# Side-chain swaps in a minibinder against a cyanobacterial nucleotidyltransferase

The target was a nucleotidyltransferase from Cyanobacteriota, or possibly one domain of it. Its binding site was mostly helical and mixed charged with hydrophobic side chains.

Target sequence: MLRDIESLIDIERASARILRFSRDIEQTELVTNDEKLAAILYQITIIGEATKRLSMEFRQQHPEIPWRSLAGMRDIIVHEYDQVDLDIVWDVIKYEIPQLLRQIEPLLMDSNPNESH

Starting minibinder, 93 residues: ETIEDVLAELQAALDIVVKKSPWALYVKVQRDGEDTYTFIVRAKSPKSGRSHTATETVTVPVDDEDDEDDNDGLLSALWFATMAMINRLKALN

Structure prediction before any mutation:
Amino acid sequence: MLRDIESLIDIERASARILRFSRDIEQTELVTNDEKLAAILYQITIIGEATKRLSMEFRQQHPEIPWRSLAGMRDIIVHEYDQVDLDIVWDVIKYEIPQLLRQIEPLLMDSNPNESH
Amino acid sequence: ETIEDVLAELQAALDIVVKKSPWALYVKVQRDGEDTYTFIVRAKSPKSGRSHTATETVTVPVDDEDDEDDNDGLLSALWFATMAMINRLKALN
């Protein structure tokens, strides 16, 4: 459980970095800005790695989150980098990463249930 | 683990999305060829009642240098392609 929390923190941090890197860009800049694209893709692989570290028990408690699909993102980037569909990467940035953050934030708060104002 | 097993798992995960969504969603993924998959997605807005349907076909190479089967990559590619279709249809509203 403590290792699952560390992995969730890694997922949250990588997701926040993706949102920060993409805050003010349009889809066309993703195509033309190789450095920003590489930074975003790297953070996506970090999410995949951290997801693979989650215990089976933890993943089974949260079946609404597509853990296996998230884990597979690293494999897509490693094997298909020059074939990466940038329209899909854009949709991941715009819709999936914010949704993932909304899904995992309560799980991080549950690790500290007495922290309220 | 067969490709049919991967598609069944994908459909089960998509069924969860459909069940939990406030949108009326229809989502189906079919294998049409060796590396070819067809996605049929319909999304109806709960607020406006507008409905949009899209059908797309994608090619996802399944064999990799490591013959052990890394079907996580296949599942991931199909999942995110499907979610991209759903999100684009929702944005049309």
């Amino acid at each position: 459980m403590l290792r699952d929390i560390e992995s969730l923190i890694d997922i949250e941090r990588a997701s926040a970095r993706i949102l920060r890197f993409s805050r003010d860009i349009e889809q066309t800049e993703l195509v033309t800005n190789d450095e920003k694209l590489a930074a975003i893709l790297y953070q996506i692989t970090i999410i995949g790695e951290a997801t693979k570290r989650l215990s089976m028990e933890f993943r089974q408690q949260h079946p609404e989150i597509p853990w296996r699909s998230l884990a597979g993102m690293r494999d897509i980037i490693v094997h298909e980098y020059d074939q990466v569909d940038l329209d899909i990467v854009w949709d991941v940035i715009k819709y999936e990463i914010p949704q993932l953050l909304r899904q995992i934030e309560p799980l991080l708060m549950d690790s500290n249930p007495n922290e309220s104002h | 683990e067969t490709i049919e097993d991967v598609l069944a798992e994908l459909q089960a995960a998509l069924d969860i999305v459909v069940k939990k969504s406030p949108w009326a969603l229809y989502v189906k993924v079919q294998r049409d060829g060796e590396d070819t998959y067809t996605f049929i997605v319909r999304a109806k807005s709960p607020k406006s009642g507008r409905s949009h349907t899209a059908t797309e076909t994608v090619t996802v190479p399944v064999d990799d240098e490591d013959d052990e089967d890394d079907n996580d990559g296949l599942l991931s590619a199909l999942w995110f392609a499907t979610m991209a279709m759903i999100n684009r249809l929702k944005a049309l509203n």

On the target, the site ran from a loop bearing Pro63, Glu64 and Pro66 into a helical stretch from Arg68 to His79. It also included Lys52 and a helical surface formed by Ile88, Asp91, Val92, Tyr95 and Glu96. The binder faced it mainly with its second helix, with further contacts from its first helix and N-terminus.

All structures and outcomes described here were computed rather than measured. Each design was made from, and compared with, the best one up to that point, called the reference.

## Around the target's Pro66, Arg68 and Ser69

The first design carried isoleucine in place of Glu1 and serine in place of Trp79. In the starting binder, Glu1 formed a salt bridge with target Arg68, and Trp79 lay against target Pro66 and Ser69. The pair came out far behind in the prediction, and the binder could not be placed reliably on the target. Losing either the charge pair or the broad indole surface could have been responsible, but the two swaps were not separated.

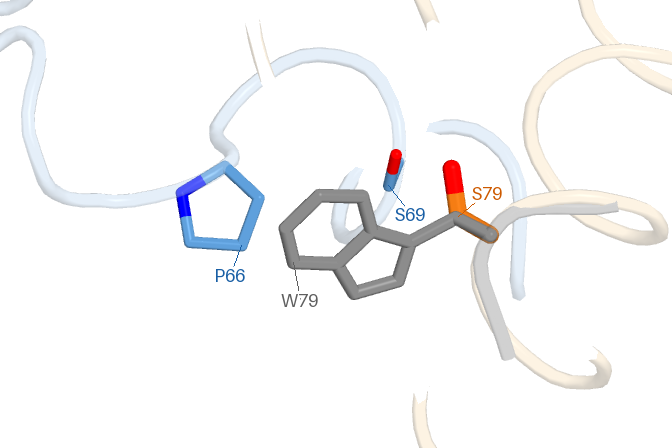
Serine (orange) in place of binder Trp79 (gray), laid onto the reference pose, with target Pro66 and Ser69 in blue. Throughout, dashed lines are the polar contacts of just the one model drawn; the text counts only contacts that most of the models share.

The next design had glutamate in place of Asn71, a residue of the binder's second helix that only grazed target Arg68. It ranked about level with the reference and was not kept. The glutamate also stayed at the fringe of Arg68 and formed no salt bridge, which probably explained why a complementary charge added nothing.

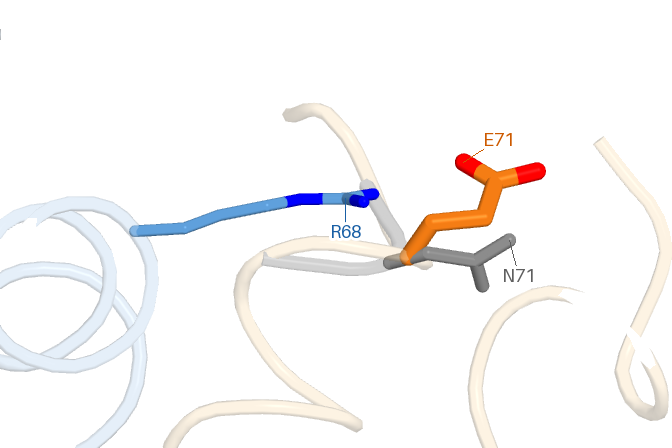
Glutamate in place of binder Asn71, shown with target Arg68.

## The Met73 and Val92 patch and its polar flanks

Methionine was tried in place of Phe80, whose ring reached from the binder's second helix to target Ser69, Met73, Val92 and Glu96. The modelled interface deteriorated sharply, and no dependable arrangement of the complex emerged. Methionine is hydrophobic but slender and flexible, which suggested that this patch needed a suitable shape as well as a nonpolar surface.

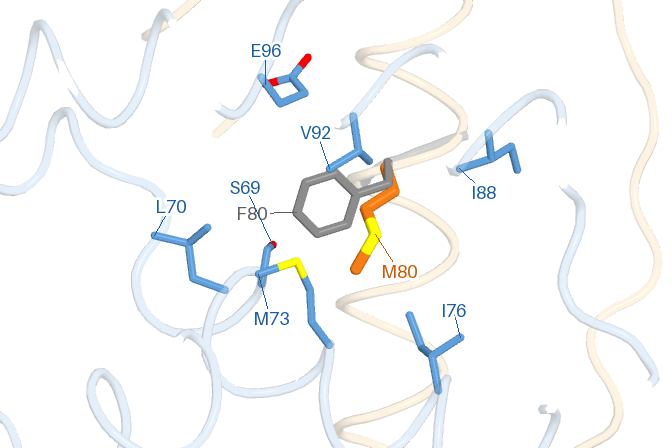
Methionine in place of binder Phe80, laid onto the reference pose among target residues including Ser69, Met73, Val92 and Glu96.

On the binder's first helix, valine went in place of Glu9, which had rested against target Arg68 and formed a salt bridge with it. This design ranked far lower, and its position on the target was uncertain. Valine has neither the reach nor the charge to pair with arginine, so the lost salt bridge was a likely cause. Its poorer fit to a helical backbone may have contributed.

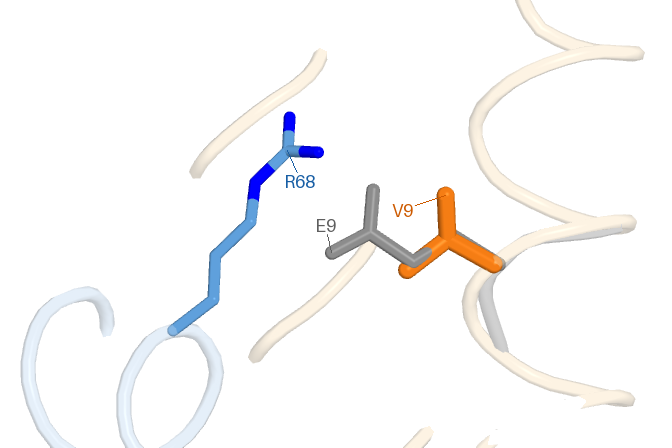
Valine in place of binder Glu9, laid onto the reference pose beside target Arg68.

Another design put arginine in place of Phe80, the binder ring that covered target Met73 and Val92 and bordered Ser69 and Glu96. It fell far behind in the prediction and gave no trustworthy pose. Although the target's acidic Glu96 was nearby, the cost of burying a charged group among hydrophobic side chains probably outweighed any attraction.

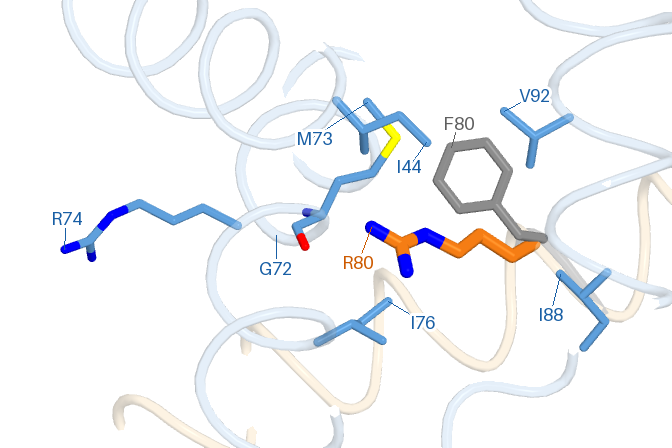
Arginine in place of binder Phe80, laid onto the reference pose among target residues including Met73, Ile76, Ile88 and Val92.

Farther along the binder's second helix, glutamine was tried in place of Asn87, which touched target Tyr95 and hydrogen-bonded to target Glu96. The design ranked lower, leaving the starting binder as the reference. Its placement was too uncertain to assign contacts. Glutamine carries the same amide on a chain one carbon longer, so the added length may have put that group out of register with its partner.

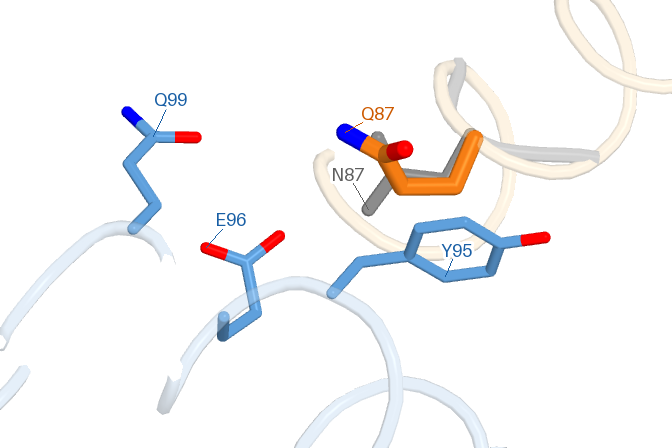
Glutamine in place of binder Asn87, laid onto the reference pose with target Tyr95, Glu96 and Gln99.

## Along the binder's helices

One design combined arginine in place of Gly73 with phenylalanine in place of Leu75. The binder's glycine had only brushed target Gly72, Asp75 and Ile76, while its leucine lay against target Arg68. The modelled interface improved, and this design became the reference.

Binder Arg73 now rested on target Asp75 and Ile76, and binder Phe75 covered target Ser69 as well as Arg68. Elsewhere, binder Asp72 stopped packing against target Arg68, and binder Ser76 lost its hydrogen bond to the backbone of target Met73. The larger side chains plausibly filled more of the space between the helices, with arginine bringing positive charge near an acidic residue. Neither swap could be credited alone.

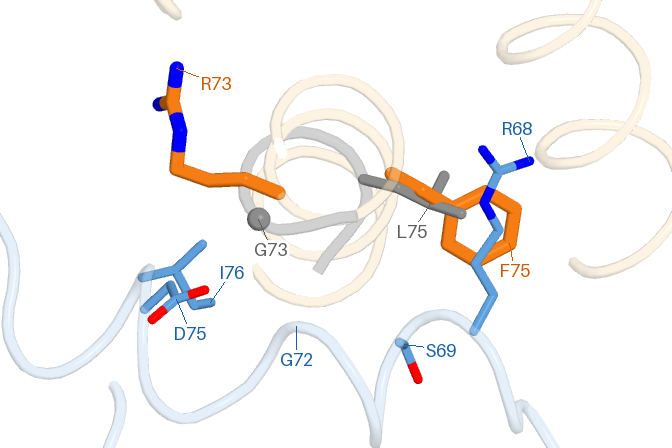
Arginine and phenylalanine in place of binder Gly73 and Leu75, with target Arg68, Ser69, Gly72, Asp75 and Ile76.

Near the binder's C-terminus, alanine went in place of Lys90, which had no consistent contact with the target. The ranking was essentially unchanged, and the lysine was retained. Alanine found no steady partner either, as would be expected for a position outside the interface.

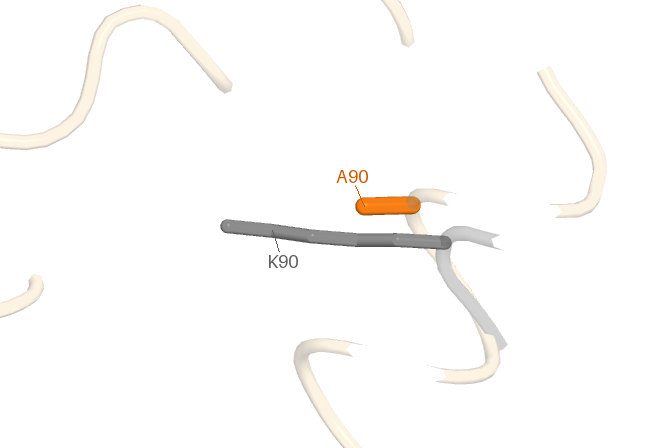
Alanine in place of binder Lys90, with no target residue close enough to be drawn.

The following design had phenylalanine in place of Val6 and valine in place of Arg73. Binder Val6, on the first helix, scarcely reached target Arg68, whereas binder Arg73 lay across target Asp75 and Ile76. The prediction put this design far behind the reference, without a reliable pose. The new ring may have crowded the salt bridges around Arg68, or the branched valine may have fitted poorly where arginine had reached the target. The paired swaps left both explanations open.

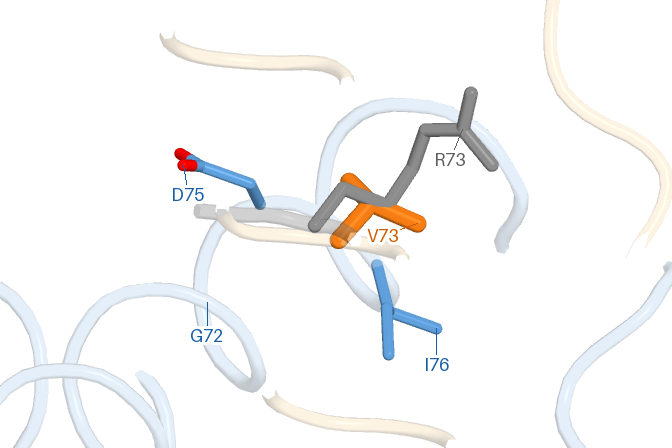
Valine in place of binder Arg73, with target Gly72, Asp75 and Ile76.

## The target helices at Tyr95 and Gly72

Tyrosine was tried in place of binder Asn87, which in the current reference simply leaned on target Tyr95. The design ranked lower and was set aside. The tyrosine kept the contact with Tyr95 and hydrogen-bonded to target Glu96. Binder Phe80 exchanged a contact with target Ile76 for one with Ile88, and binder Asp69 gained a salt bridge to target Lys52 while approaching the like-charged target Asp75. These mixed changes did not clearly account for the decline.

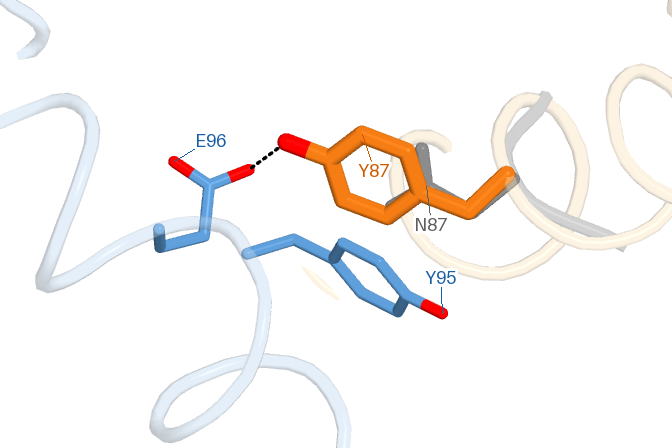
Tyrosine in place of binder Asn87, with target Tyr95 and Glu96.

Next came phenylalanine in place of binder Ser76. The serine sat against target Ser69, Gly72 and Ile76 and hydrogen-bonded to the target backbone at Arg68, Ser69 and Gly72. The modelled interface deteriorated greatly, and the binder no longer had a well-defined position. The helices approached closely here, so a bulky ring probably had no room, and it could not replace the hydroxyl's hydrogen bonding.

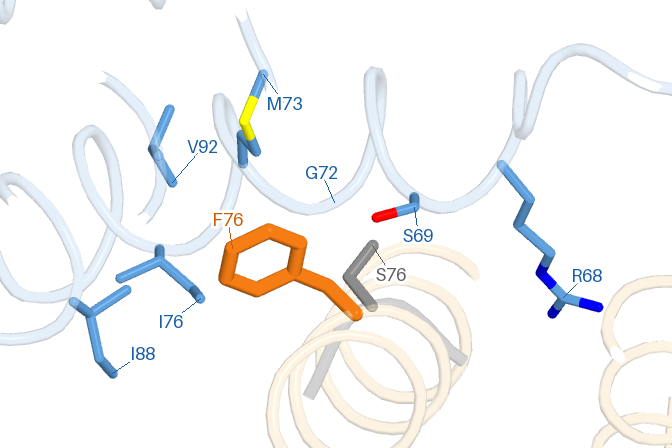
Phenylalanine in place of binder Ser76, among target residues including Arg68, Ser69, Gly72, Met73 and Ile76.

Arginine then went in place of Asn87, the binder's contact with target Tyr95. This design came out ahead in the prediction and became the reference. The arginine lay against target Asp91 and Tyr95 and formed salt bridges with both Asp91 and Glu96. Because neutral glutamine and tyrosine had each ranked lower than asparagine, the benefit seemed to come from delivering a positive charge to these acids, and not from size alone.

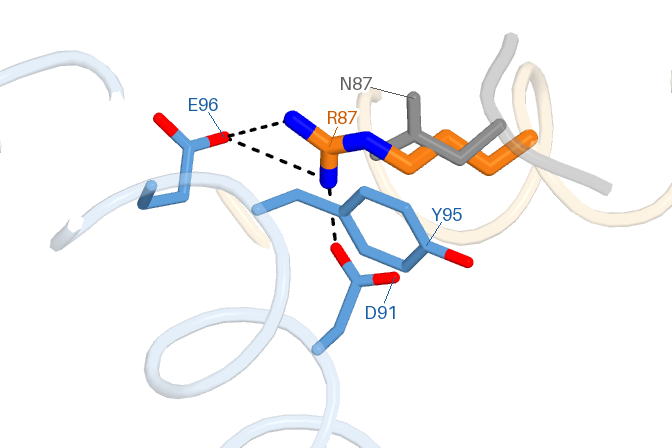
Arginine in place of binder Asn87, with target Asp91, Tyr95 and Glu96.

## The charged rim and the neighbouring hydrophobic surface

Histidine was tried in place of binder Asp69, which formed a salt bridge with target Lys52 but also lay against the like-charged target Asp75. The design finished about even with the reference, so the aspartate stayed. Histidine made only glancing contact with either target residue. Removing an attraction and a repulsion together may have left the balance unchanged.

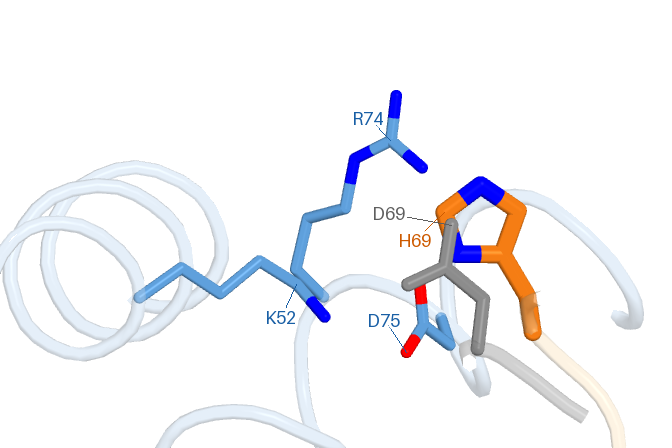
Histidine in place of binder Asp69, with target Lys52, Arg74 and Asp75.

A further design carried isoleucine in place of binder Phe80, which was in contact with target Ser69, Met73, Val92 and Glu96. Its ranking hardly moved, and phenylalanine remained in the reference. Isoleucine settled against target Met73 and Ile88, while binder Glu9 lost its packing against target Arg68. An aromatic ring was therefore apparently not essential. The compact, branched side chain may have fitted better than flexible methionine, although methionine had been tried in an earlier reference that may have been less tolerant.

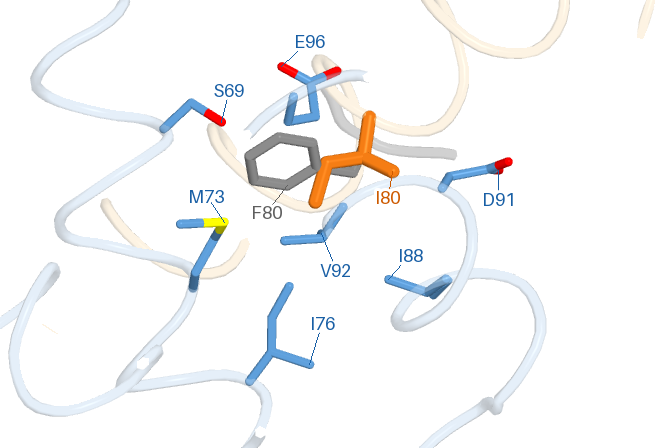
Isoleucine in place of binder Phe80, among target residues including Met73, Ile76, Ile88 and Val92.

Leucine went in place of binder Asn71, still at the very edge of target Arg68. The design ranked higher and was carried forward as the reference. Leucine itself also only skimmed Arg68. Binder Asp72 gained a contact with target Ala71, while packing was lost between binder Glu9 and target Arg68 and between binder Phe80 and target Ser69. The contacts did not explain the gain. Leucine suits a helix better than asparagine does, but so does glutamate, which had made no difference here.

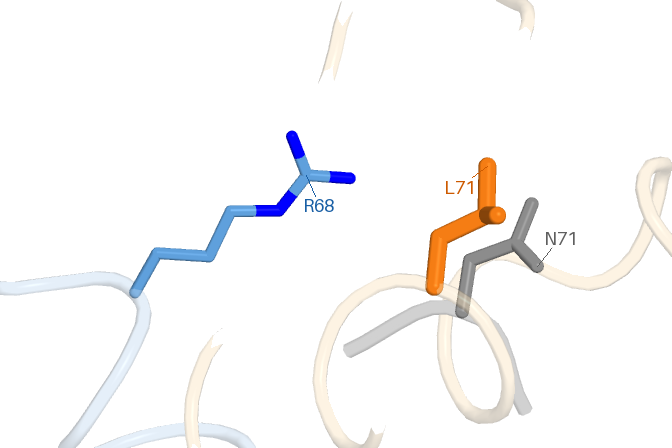
Leucine in place of binder Asn71, shown with target Arg68.

Leucine was also tried in place of binder Ala77, whose methyl group only just reached target Ile76. The modelled interface improved, making this design the reference. The leucine sat directly against Ile76, and fuller cover of that hydrophobic side chain was a likely reason for the gain. Binder Asp69 also gained a salt bridge to target Arg74 and came up against the like-charged target Asp75. Binder Asp72 lost its contact with target Ala71, and binder Ser76 lost its hydrogen bonds to the target backbone at Arg68 and Gly72, keeping the one at Ser69.

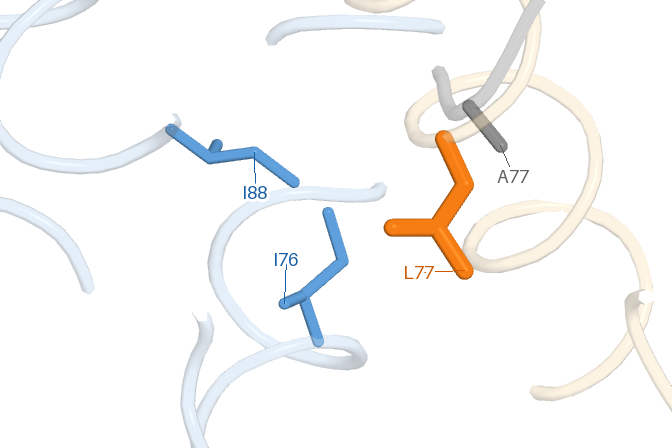
Leucine in place of binder Ala77, with target Ile76 and Ile88.

## The whole interface

This last design was the best overall, ranking far higher than the start with a confidently predicted interface. It carried leucine in place of Asn71, arginine in place of Gly73, phenylalanine in place of Leu75, leucine in place of Ala77 and arginine in place of Asn87.

Final sequence: ETIEDVLAELQAALDIVVKKSPWALYVKVQRDGEDTYTFIVRAKSPKSGRSHTATETVTVPVDDEDDEDDLDRLFSLLWFATMAMIRRLKALN

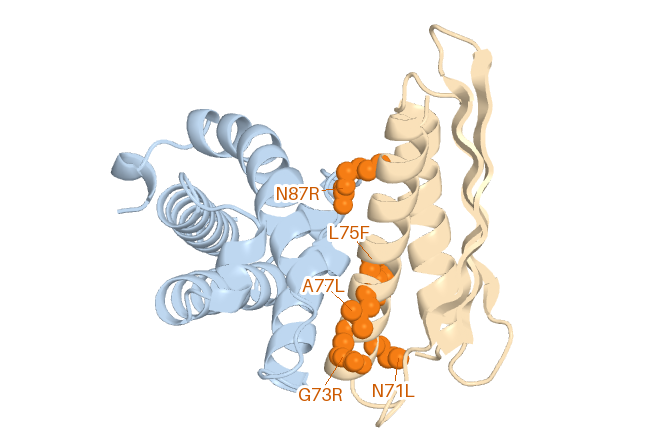
The whole final complex, with the target in pale blue, the binder in pale orange and the side chains that differ from the start as orange spheres.

The predictions favored a binder helix with a hydrophobic centre and complementary charges on either side. At the centre, binder Phe80 covered target Met73, Ile76, Ile88 and Val92, with isoleucine a comparable alternative, and binder Leu77 added cover over Ile76. Beside them, the binder's small Ser76 hydrogen-bonded to the target backbone. On the flanks, the favored residues were an acid at binder position 9, facing target Arg68, and arginine at binder position 87, bridging target Asp91 and Glu96.

Support for keeping binder Glu1 and Trp79, and for adding binder Arg73 and Phe75, applied only to each pair together. Leucine was favored at binder position 71 for unclear reasons, while positions 69 and 90 were indifferent to the swaps tried. On the binder, the predictions argued against a bulky ring at 76, arginine or methionine at 80, glutamine or tyrosine at 87, valine at 9, and the combination of phenylalanine at 6 with valine at 73.